# Side-chain swaps in a nanobody against a STAS/SEC14 domain-containing protein

The starting design was a nanobody modelled against a STAS/SEC14 domain-containing protein from unclassified Betaproteobacteria. All structures and binding effects described here were computed, not measured. Residues are numbered sequentially along each chain, not by an antibody scheme.

Target sequence: MSSAYDLVVEDGFIRVIYRGPQDFETTNNSIADAARLAKQAGVTSVLFDFTFADPKGYFAETVRHAERASALGMPLEFRIAFYSPSQFDAVDFMETVARNRGYTARAFSREEDAVKWLTGPA

Starting design: EVQLVESGGGLVQPGGSLRLSCVGSGRTSDIDNAGWYRQAPGQEPEFLARIFDSGRTIYADSVKGRFTISRDLAKSTVYLQMDYLKPEDTAVYYCNAYDKRSGREAWGQGTQVTVSS

Folding the sequences together gives this model.
Amino acid sequence: MSSAYDLVVEDGFIRVIYRGPQDFETTNNSIADAARLAKQAGVTSVLFDFTFADPKGYFAETVRHAERASALGMPLEFRIAFYSPSQFDAVDFMETVARNRGYTARAFSREEDAVKWLTGPA
Amino acid sequence: EVQLVESGGGLVQPGGSLRLSCVGSGRTSDIDNAGWYRQAPGQEPEFLARIFDSGRTIYADSVKGRFTISRDLAKSTVYLQMDYLKPEDTAVYYCNAYDKRSGREAWGQGTQVTVSS
């Protein structure tokens, strides 16, 4: 399978499911598409799911290189969850980079914890 | 390495049902985070359904209500029950699963489903 992602509208958030090897173009497109779909669905929460992908530093580098949140197409009020069942260190790094850019972000090793955080009381 | 083998595909008439199976070699716990995709010729793969370690399931809107993902951990098997099949469901169906041992995804080679009169 080539590098890809799927968007799923869930109750209160958008899930981005990555598949295959990642690259900067696919990562950049996935962030923009997630933000666009979130606006259409009336939500401001996104879950980036790396279960079926290698979460190397592509996401963190894409966010780090963006000058402003507006360049990513994702406003700062978004809540962002990063999930990987096996590579918590990688998604933990993504959390750090996103938080340094001003996002409300958290990394998870369990899917149910990510969903609870995105859908639970603020 | 984890190997996945799909079965249960075939020719079925519109409105019919099929149950696909995906059997994994390896430890039973390695197949408890698994999903189903399909791909028609010239199309990108389409997400259908996924079951997580907790047993929580999610579905694409296109199949919600018609397809049901389930699993039997003792048999290292994930199932896709497909009901009310339509010609547009014609595709090669793939399962994938998260292999905890390697930290990688595993994919099957696919099984053909053809829905035609």

The binder's framework residues Tyr37 and Phe47 lay against target strands, Tyr37 on Arg19 and Phe47 on Asp6, Val8 and Ile17. CDR2 covered a charged patch including target Glu10, Arg15, Asp49 and Glu111, while CDR3 reached the loops bearing target Phe52 and Ser86.

## Arg50 to tyrosine, Gly103 to threonine

With tyrosine in place of Arg50 (CDR2) and threonine in place of Gly103 (CDR3), predicted affinity sank below that of the starting design. Despite lying near the like-charged target Arg15, Arg50 had formed a salt bridge with Asp49, hydrogen-bonded to Thr51 and rested on target Phe52. Gly103 had only grazed target Ser86. The variant could not be placed reliably, and neither swap could be blamed alone.

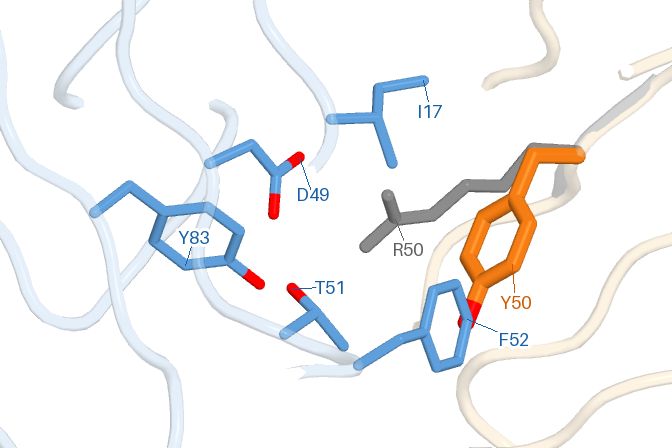
Tyrosine (orange) in place of Arg50 (gray), overlaid on the earlier pose near target Asp49, Thr51 and Phe52 (blue). These views use one predicted model apiece and draw its polar contacts as dashes; the text goes by what most predictions agree on, which may be fewer bonds.

## Arg50 to serine, Phe52 to asparagine

Serine in place of Arg50 and asparagine in place of Phe52, both in CDR2, gave a much weaker predicted binder. The binder's Phe52 had packed against target Arg15 and Glu111. No dependable pose emerged, possibly because two small polar residues left this patch underfilled.

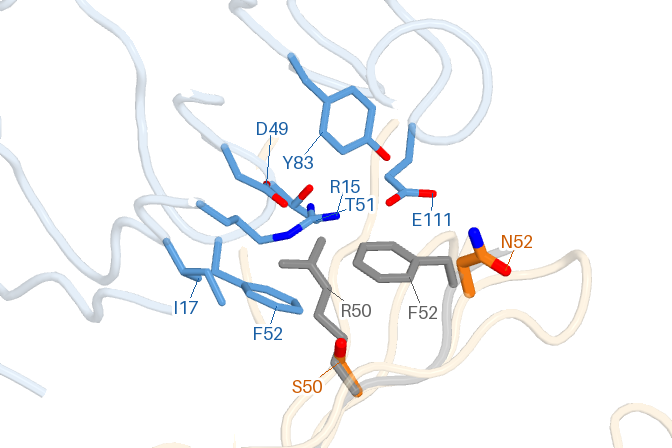
Serine and asparagine in place of Arg50 and Phe52, overlaid on the earlier pose near target Arg15, Asp49 and Glu111.

## Arg56 to phenylalanine

For phenylalanine in place of Arg56 (CDR2), the computed binding outlook was strongly negative. Arg56, although also near target Arg15, had formed salt bridges with Glu10 and Glu111 and touched Val115. A neutral ring cannot pair with these carboxylates, which may explain why the pose became uncertain.

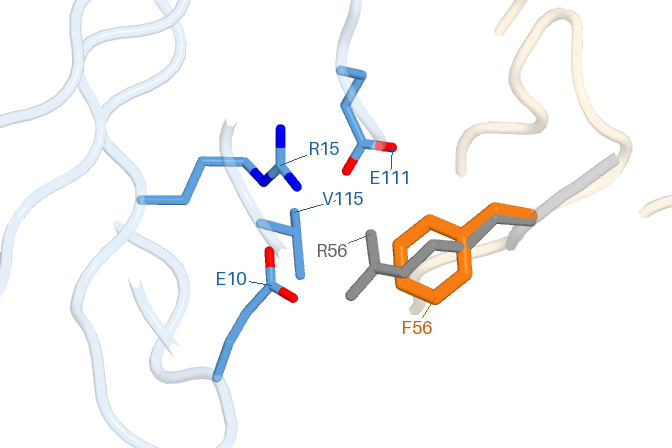
Phenylalanine in place of Arg56, overlaid on the earlier pose near target Glu10, Arg15 and Glu111.

## Phe52 to arginine

With arginine in place of Phe52, the binder was predicted to bind far more weakly. No credible pose was found. The swap removed the ring lying against target Arg15 and Glu111, and may have introduced repulsion from Arg15.

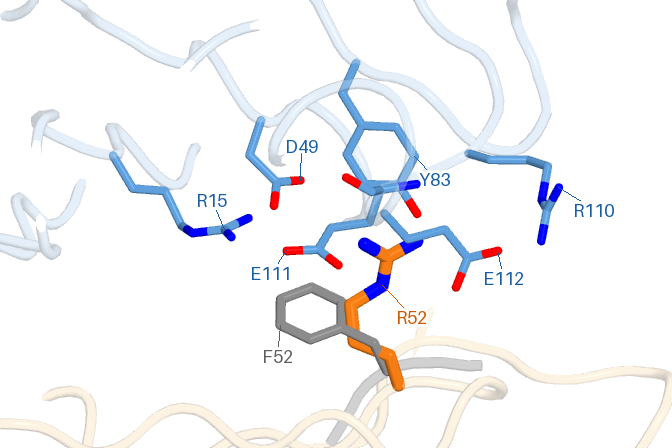
Arginine in place of Phe52, overlaid on the earlier pose near target Arg15, Asp49 and Glu111.

## Arg56 to asparagine

Asparagine in place of Arg56 moved the modelled affinity sharply downward and left the pose unresolved. Although polar, asparagine is short and uncharged, so it probably could not replace the salt bridges to target Glu10 and Glu111.

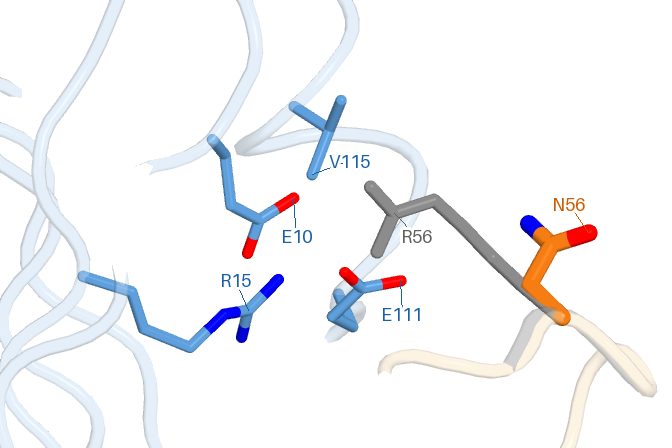
Asparagine in place of Arg56, overlaid on the earlier pose near target Glu10 and Glu111.

## Arg56 to leucine, Gly103 to threonine

Leucine in place of Arg56, with threonine in place of Gly103, lost heavily to the starting design on predicted binding. No reliable placement was obtained. Removing the charge facing target Glu10 and Glu111 was a plausible cause, although the Gly103 swap may have contributed.

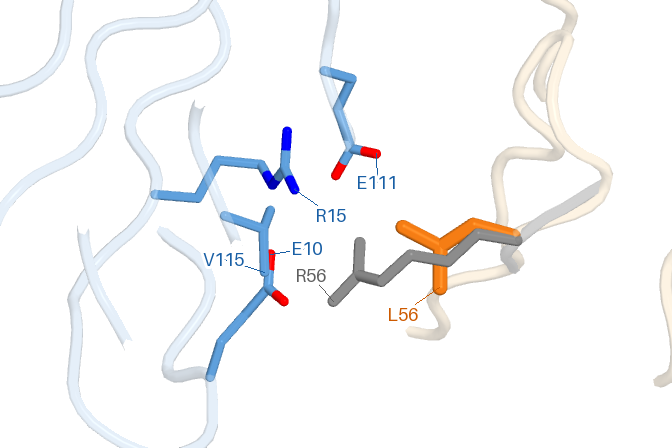
Leucine in place of Arg56, overlaid on the earlier pose near target Glu10, Glu111 and Val115.

## Ser54 to asparagine

With asparagine in place of Ser54 (CDR2), expected affinity fell below that of the starting design. Ser54 had sat against target Glu112 on a helix. The larger amide may have fitted poorly there, but without a trustworthy pose the cause remained unclear.

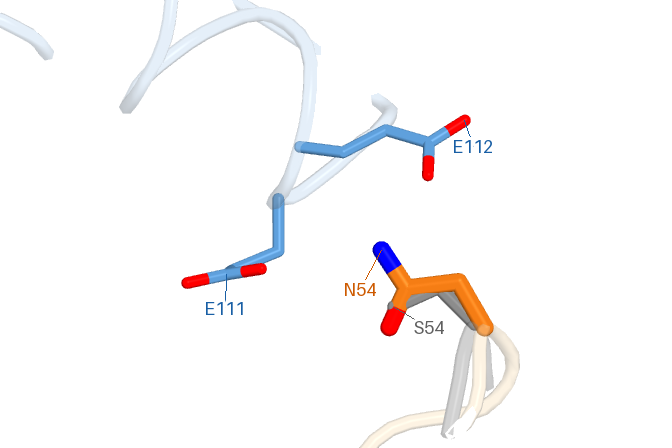
Asparagine in place of Ser54, overlaid on the earlier pose near target Glu111 and Glu112.

## Phe52 to isoleucine, Ala97 to valine

Isoleucine in place of Phe52 and valine in place of Ala97 (CDR3) produced a far weaker predicted binder, with no settled pose. Ala97 had only brushed target Phe52. Branched isoleucine may have substituted poorly for a flat ring against target Arg15, but the two swaps were not separated.

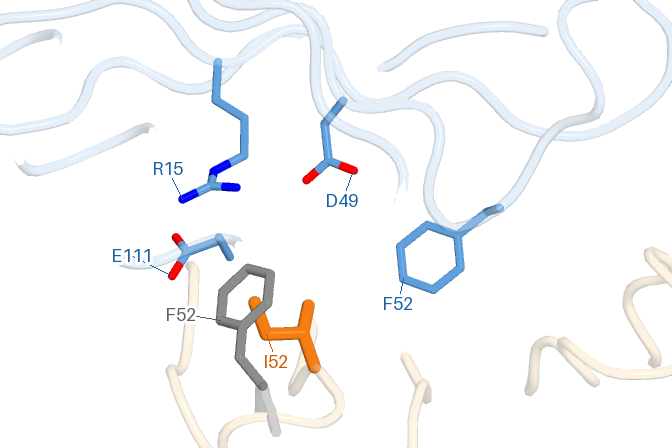
Isoleucine in place of the binder's Phe52, with target Arg15, Asp49, Phe52 and Glu111.

## Asn96 to valine

For valine in place of Asn96 (CDR3), the computed outlook was strongly positive, and this variant became the best design so far. Asn96 had scarcely reached target Phe52, whereas valine packed against it. A nonpolar side chain probably suited this aromatic surface better than an amide did. Elsewhere, the backbones of binder Pro45 and Phe47 gained hydrogen bonds to target Arg19 and Asp6, respectively, while Tyr98 lost its bond to target Ser86.

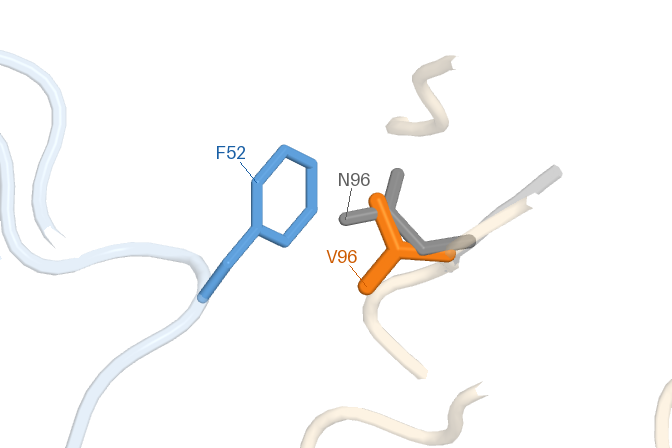
Valine in place of Asn96, beside target Phe52.

## Arg56 to glycine

With glycine in place of Arg56, binding was predicted to be much weaker than in the Val96 design. The salt bridges to target Glu10 and Glu111 disappeared, and the binder adopted a different pose in which Gly56 merely skimmed target Asp89. This suggested that Arg56 helped fix the binder's orientation.

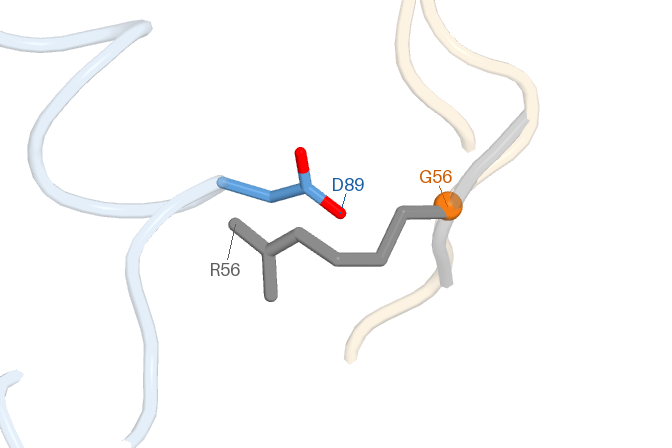
Glycine in place of Arg56 near target Asp89, with the earlier binder overlaid on the new pose.

## Arg50 to histidine, Phe52 to tyrosine

Histidine in place of Arg50 and tyrosine in place of Phe52 moved predicted affinity upward, and both were carried forward. His50 kept the contact with target Phe52 but gave up the bonds to Asp49 and Thr51, along with the positive charge near Arg15. Tyr52 retained the ring's packing and added hydrogen bonds to target Arg15 and Asp49. Its hydroxyl thus appeared to take over as the partner of Asp49, although this variant alone could not apportion the gain.

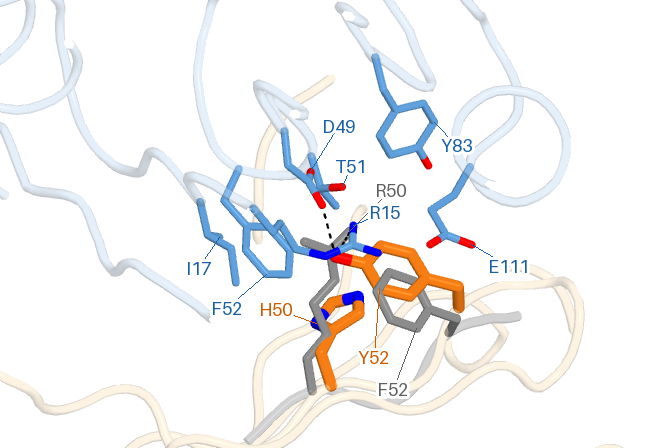
Histidine and tyrosine in place of Arg50 and Phe52, with target Arg15, Asp49, Phe52 and Glu111.

## Tyr52 to phenylalanine

Against the best design so far, phenylalanine in place of Tyr52 lost by a wide margin on predicted binding. The ring still lay against target Arg15 and Glu111, but the hydrogen bonds to Arg15 and Asp49 were gone. Because only the hydroxyl had been removed, this reversal pointed to Tyr52 as a major source of the preceding gain.

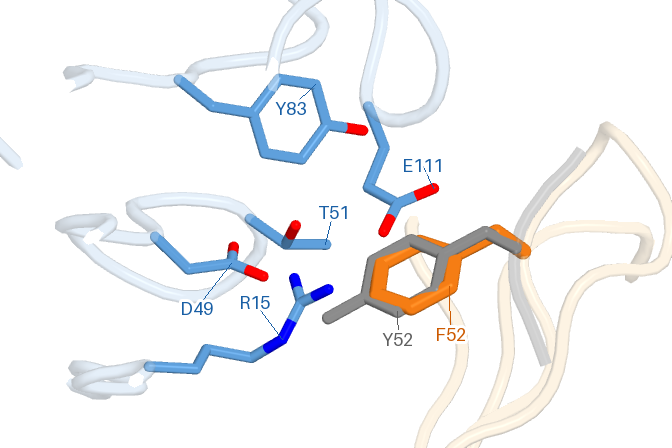
Phenylalanine in place of Tyr52, with target Arg15, Asp49 and Glu111.

## Arg56 to glutamine, Gly103 to arginine

With glutamine in place of Arg56 and arginine in place of Gly103, computed affinity dropped far below that of the best design so far. The pose was indeterminate. Glutamine lacks the charge to pair with target Glu10 and Glu111, and an arginine added in CDR3 evidently did not compensate. Its own effect remained unknown.

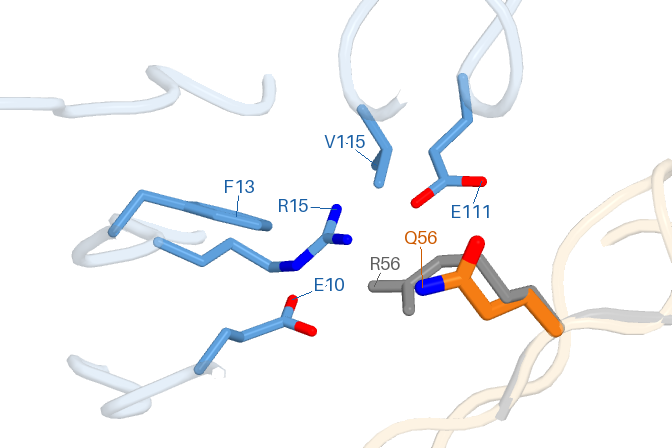
Glutamine in place of Arg56, overlaid on the earlier pose near target Glu10, Arg15 and Glu111.

## Asn33 to tyrosine, Gly103 to histidine

Tyrosine in place of Asn33 (CDR1) and histidine in place of Gly103 left a much weaker predicted binder that could not be placed with confidence. Asn33 had hydrogen-bonded to target Tyr83, and Gly103 had lain at the edge of target Ser86. Either new ring might have crowded the interface.

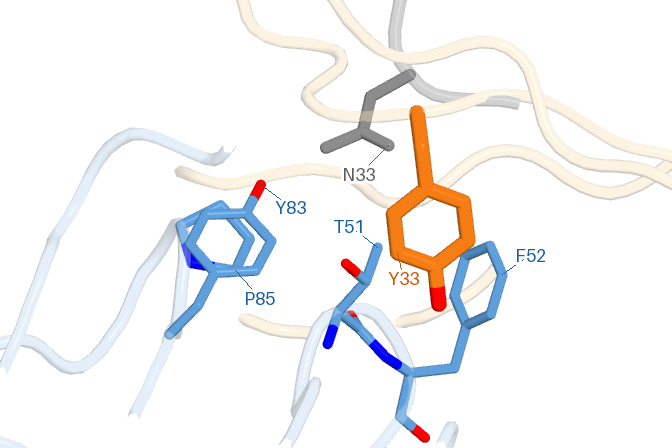
Tyrosine in place of Asn33, overlaid on the earlier pose near target Tyr83 and Pro85.

## Tyr98 to histidine

For histidine in place of Tyr98 (CDR3), the predicted outlook was positive, and the swap was kept. In the best design so far, Tyr98 had packed against target Pro85 and Ser86 and was again hydrogen-bonded to Ser86. His98 preserved that bond and the Pro85 contact, while also touching target Thr51 and hydrogen-bonding to its backbone. The smaller ring, with its two nitrogens, seemed well suited to linking these loops.

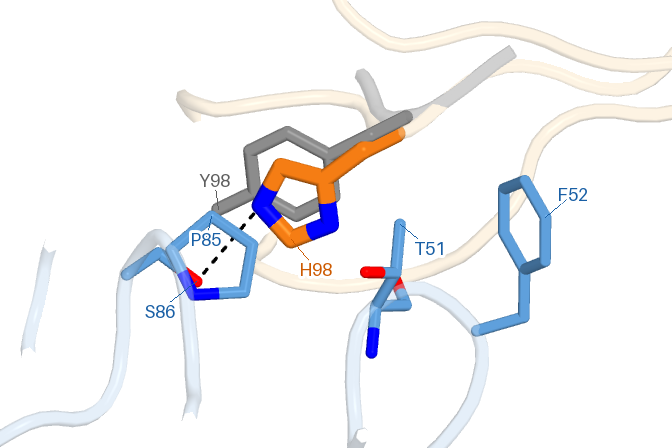
Histidine in place of Tyr98, with target Thr51, Pro85 and Ser86.

## Asn33 to isoleucine, His50 to threonine

With isoleucine in place of Asn33 and threonine in place of His50, the binder was predicted to bind more strongly, and both swaps were retained. Ile33 exchanged the hydrogen bond to target Tyr83 for nonpolar packing on Pro85, while Thr50 maintained contact with target Phe52. In CDR3, the Gly103 backbone gained a hydrogen bond to target Gln87, and Arg104 met target Asp54. The compact branched residues may have let the loops settle closer, but neither could be credited separately.

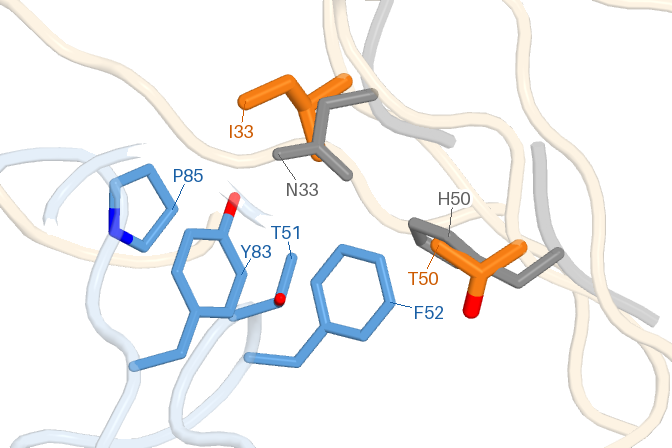
Isoleucine and threonine in place of Asn33 and His50, with target Phe52, Tyr83 and Pro85.

## The final design and the target's preferences

This last variant was the best overall, carrying Ile33, Thr50, Tyr52, Val96 and His98. Its predicted binding far exceeded that of the starting design, and its interface was modelled with confidence.

Final design: EVQLVESGGGLVQPGGSLRLSCVGSGRTSDIDIAGWYRQAPGQEPEFLATIYDSGRTIYADSVKGRFTISRDLAKSTVYLQMDYLKPEDTAVYYCVAHDKRSGREAWGQGTQVTVSS

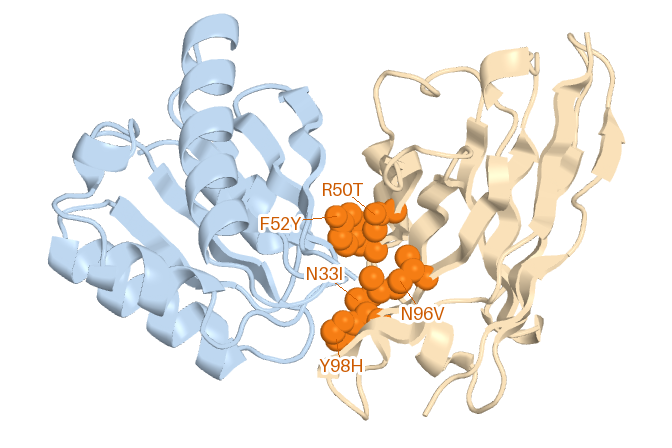
The final complex, with the target pale blue, the binder pale orange and the side chains that differ from the start as orange spheres.

The predictions favored a binder that met the target's charged patch with arginine at position 56, paired with Glu10 and Glu111, and tyrosine at 52, hydrogen-bonded to Arg15 and Asp49. Along the target's loops, they favored a small nonpolar valine at 96 against Phe52 and histidine at 98 between Thr51 and Ser86. Isoleucine at 33 and threonine at 50 were supported as a pair, and Arg50 proved dispensable in designs carrying Tyr52. The binder's Tyr37 and Phe47 remained against the target strands but were never varied.

The predictions argued against an uncharged residue at 56, loss of the ring or hydroxyl at 52, and asparagine at 54. Variants with tyrosine at 33 or 50, serine at 50, valine at 97 or a replacement for Gly103 also fared worse, but each carried a second swap, so those warnings were less certain.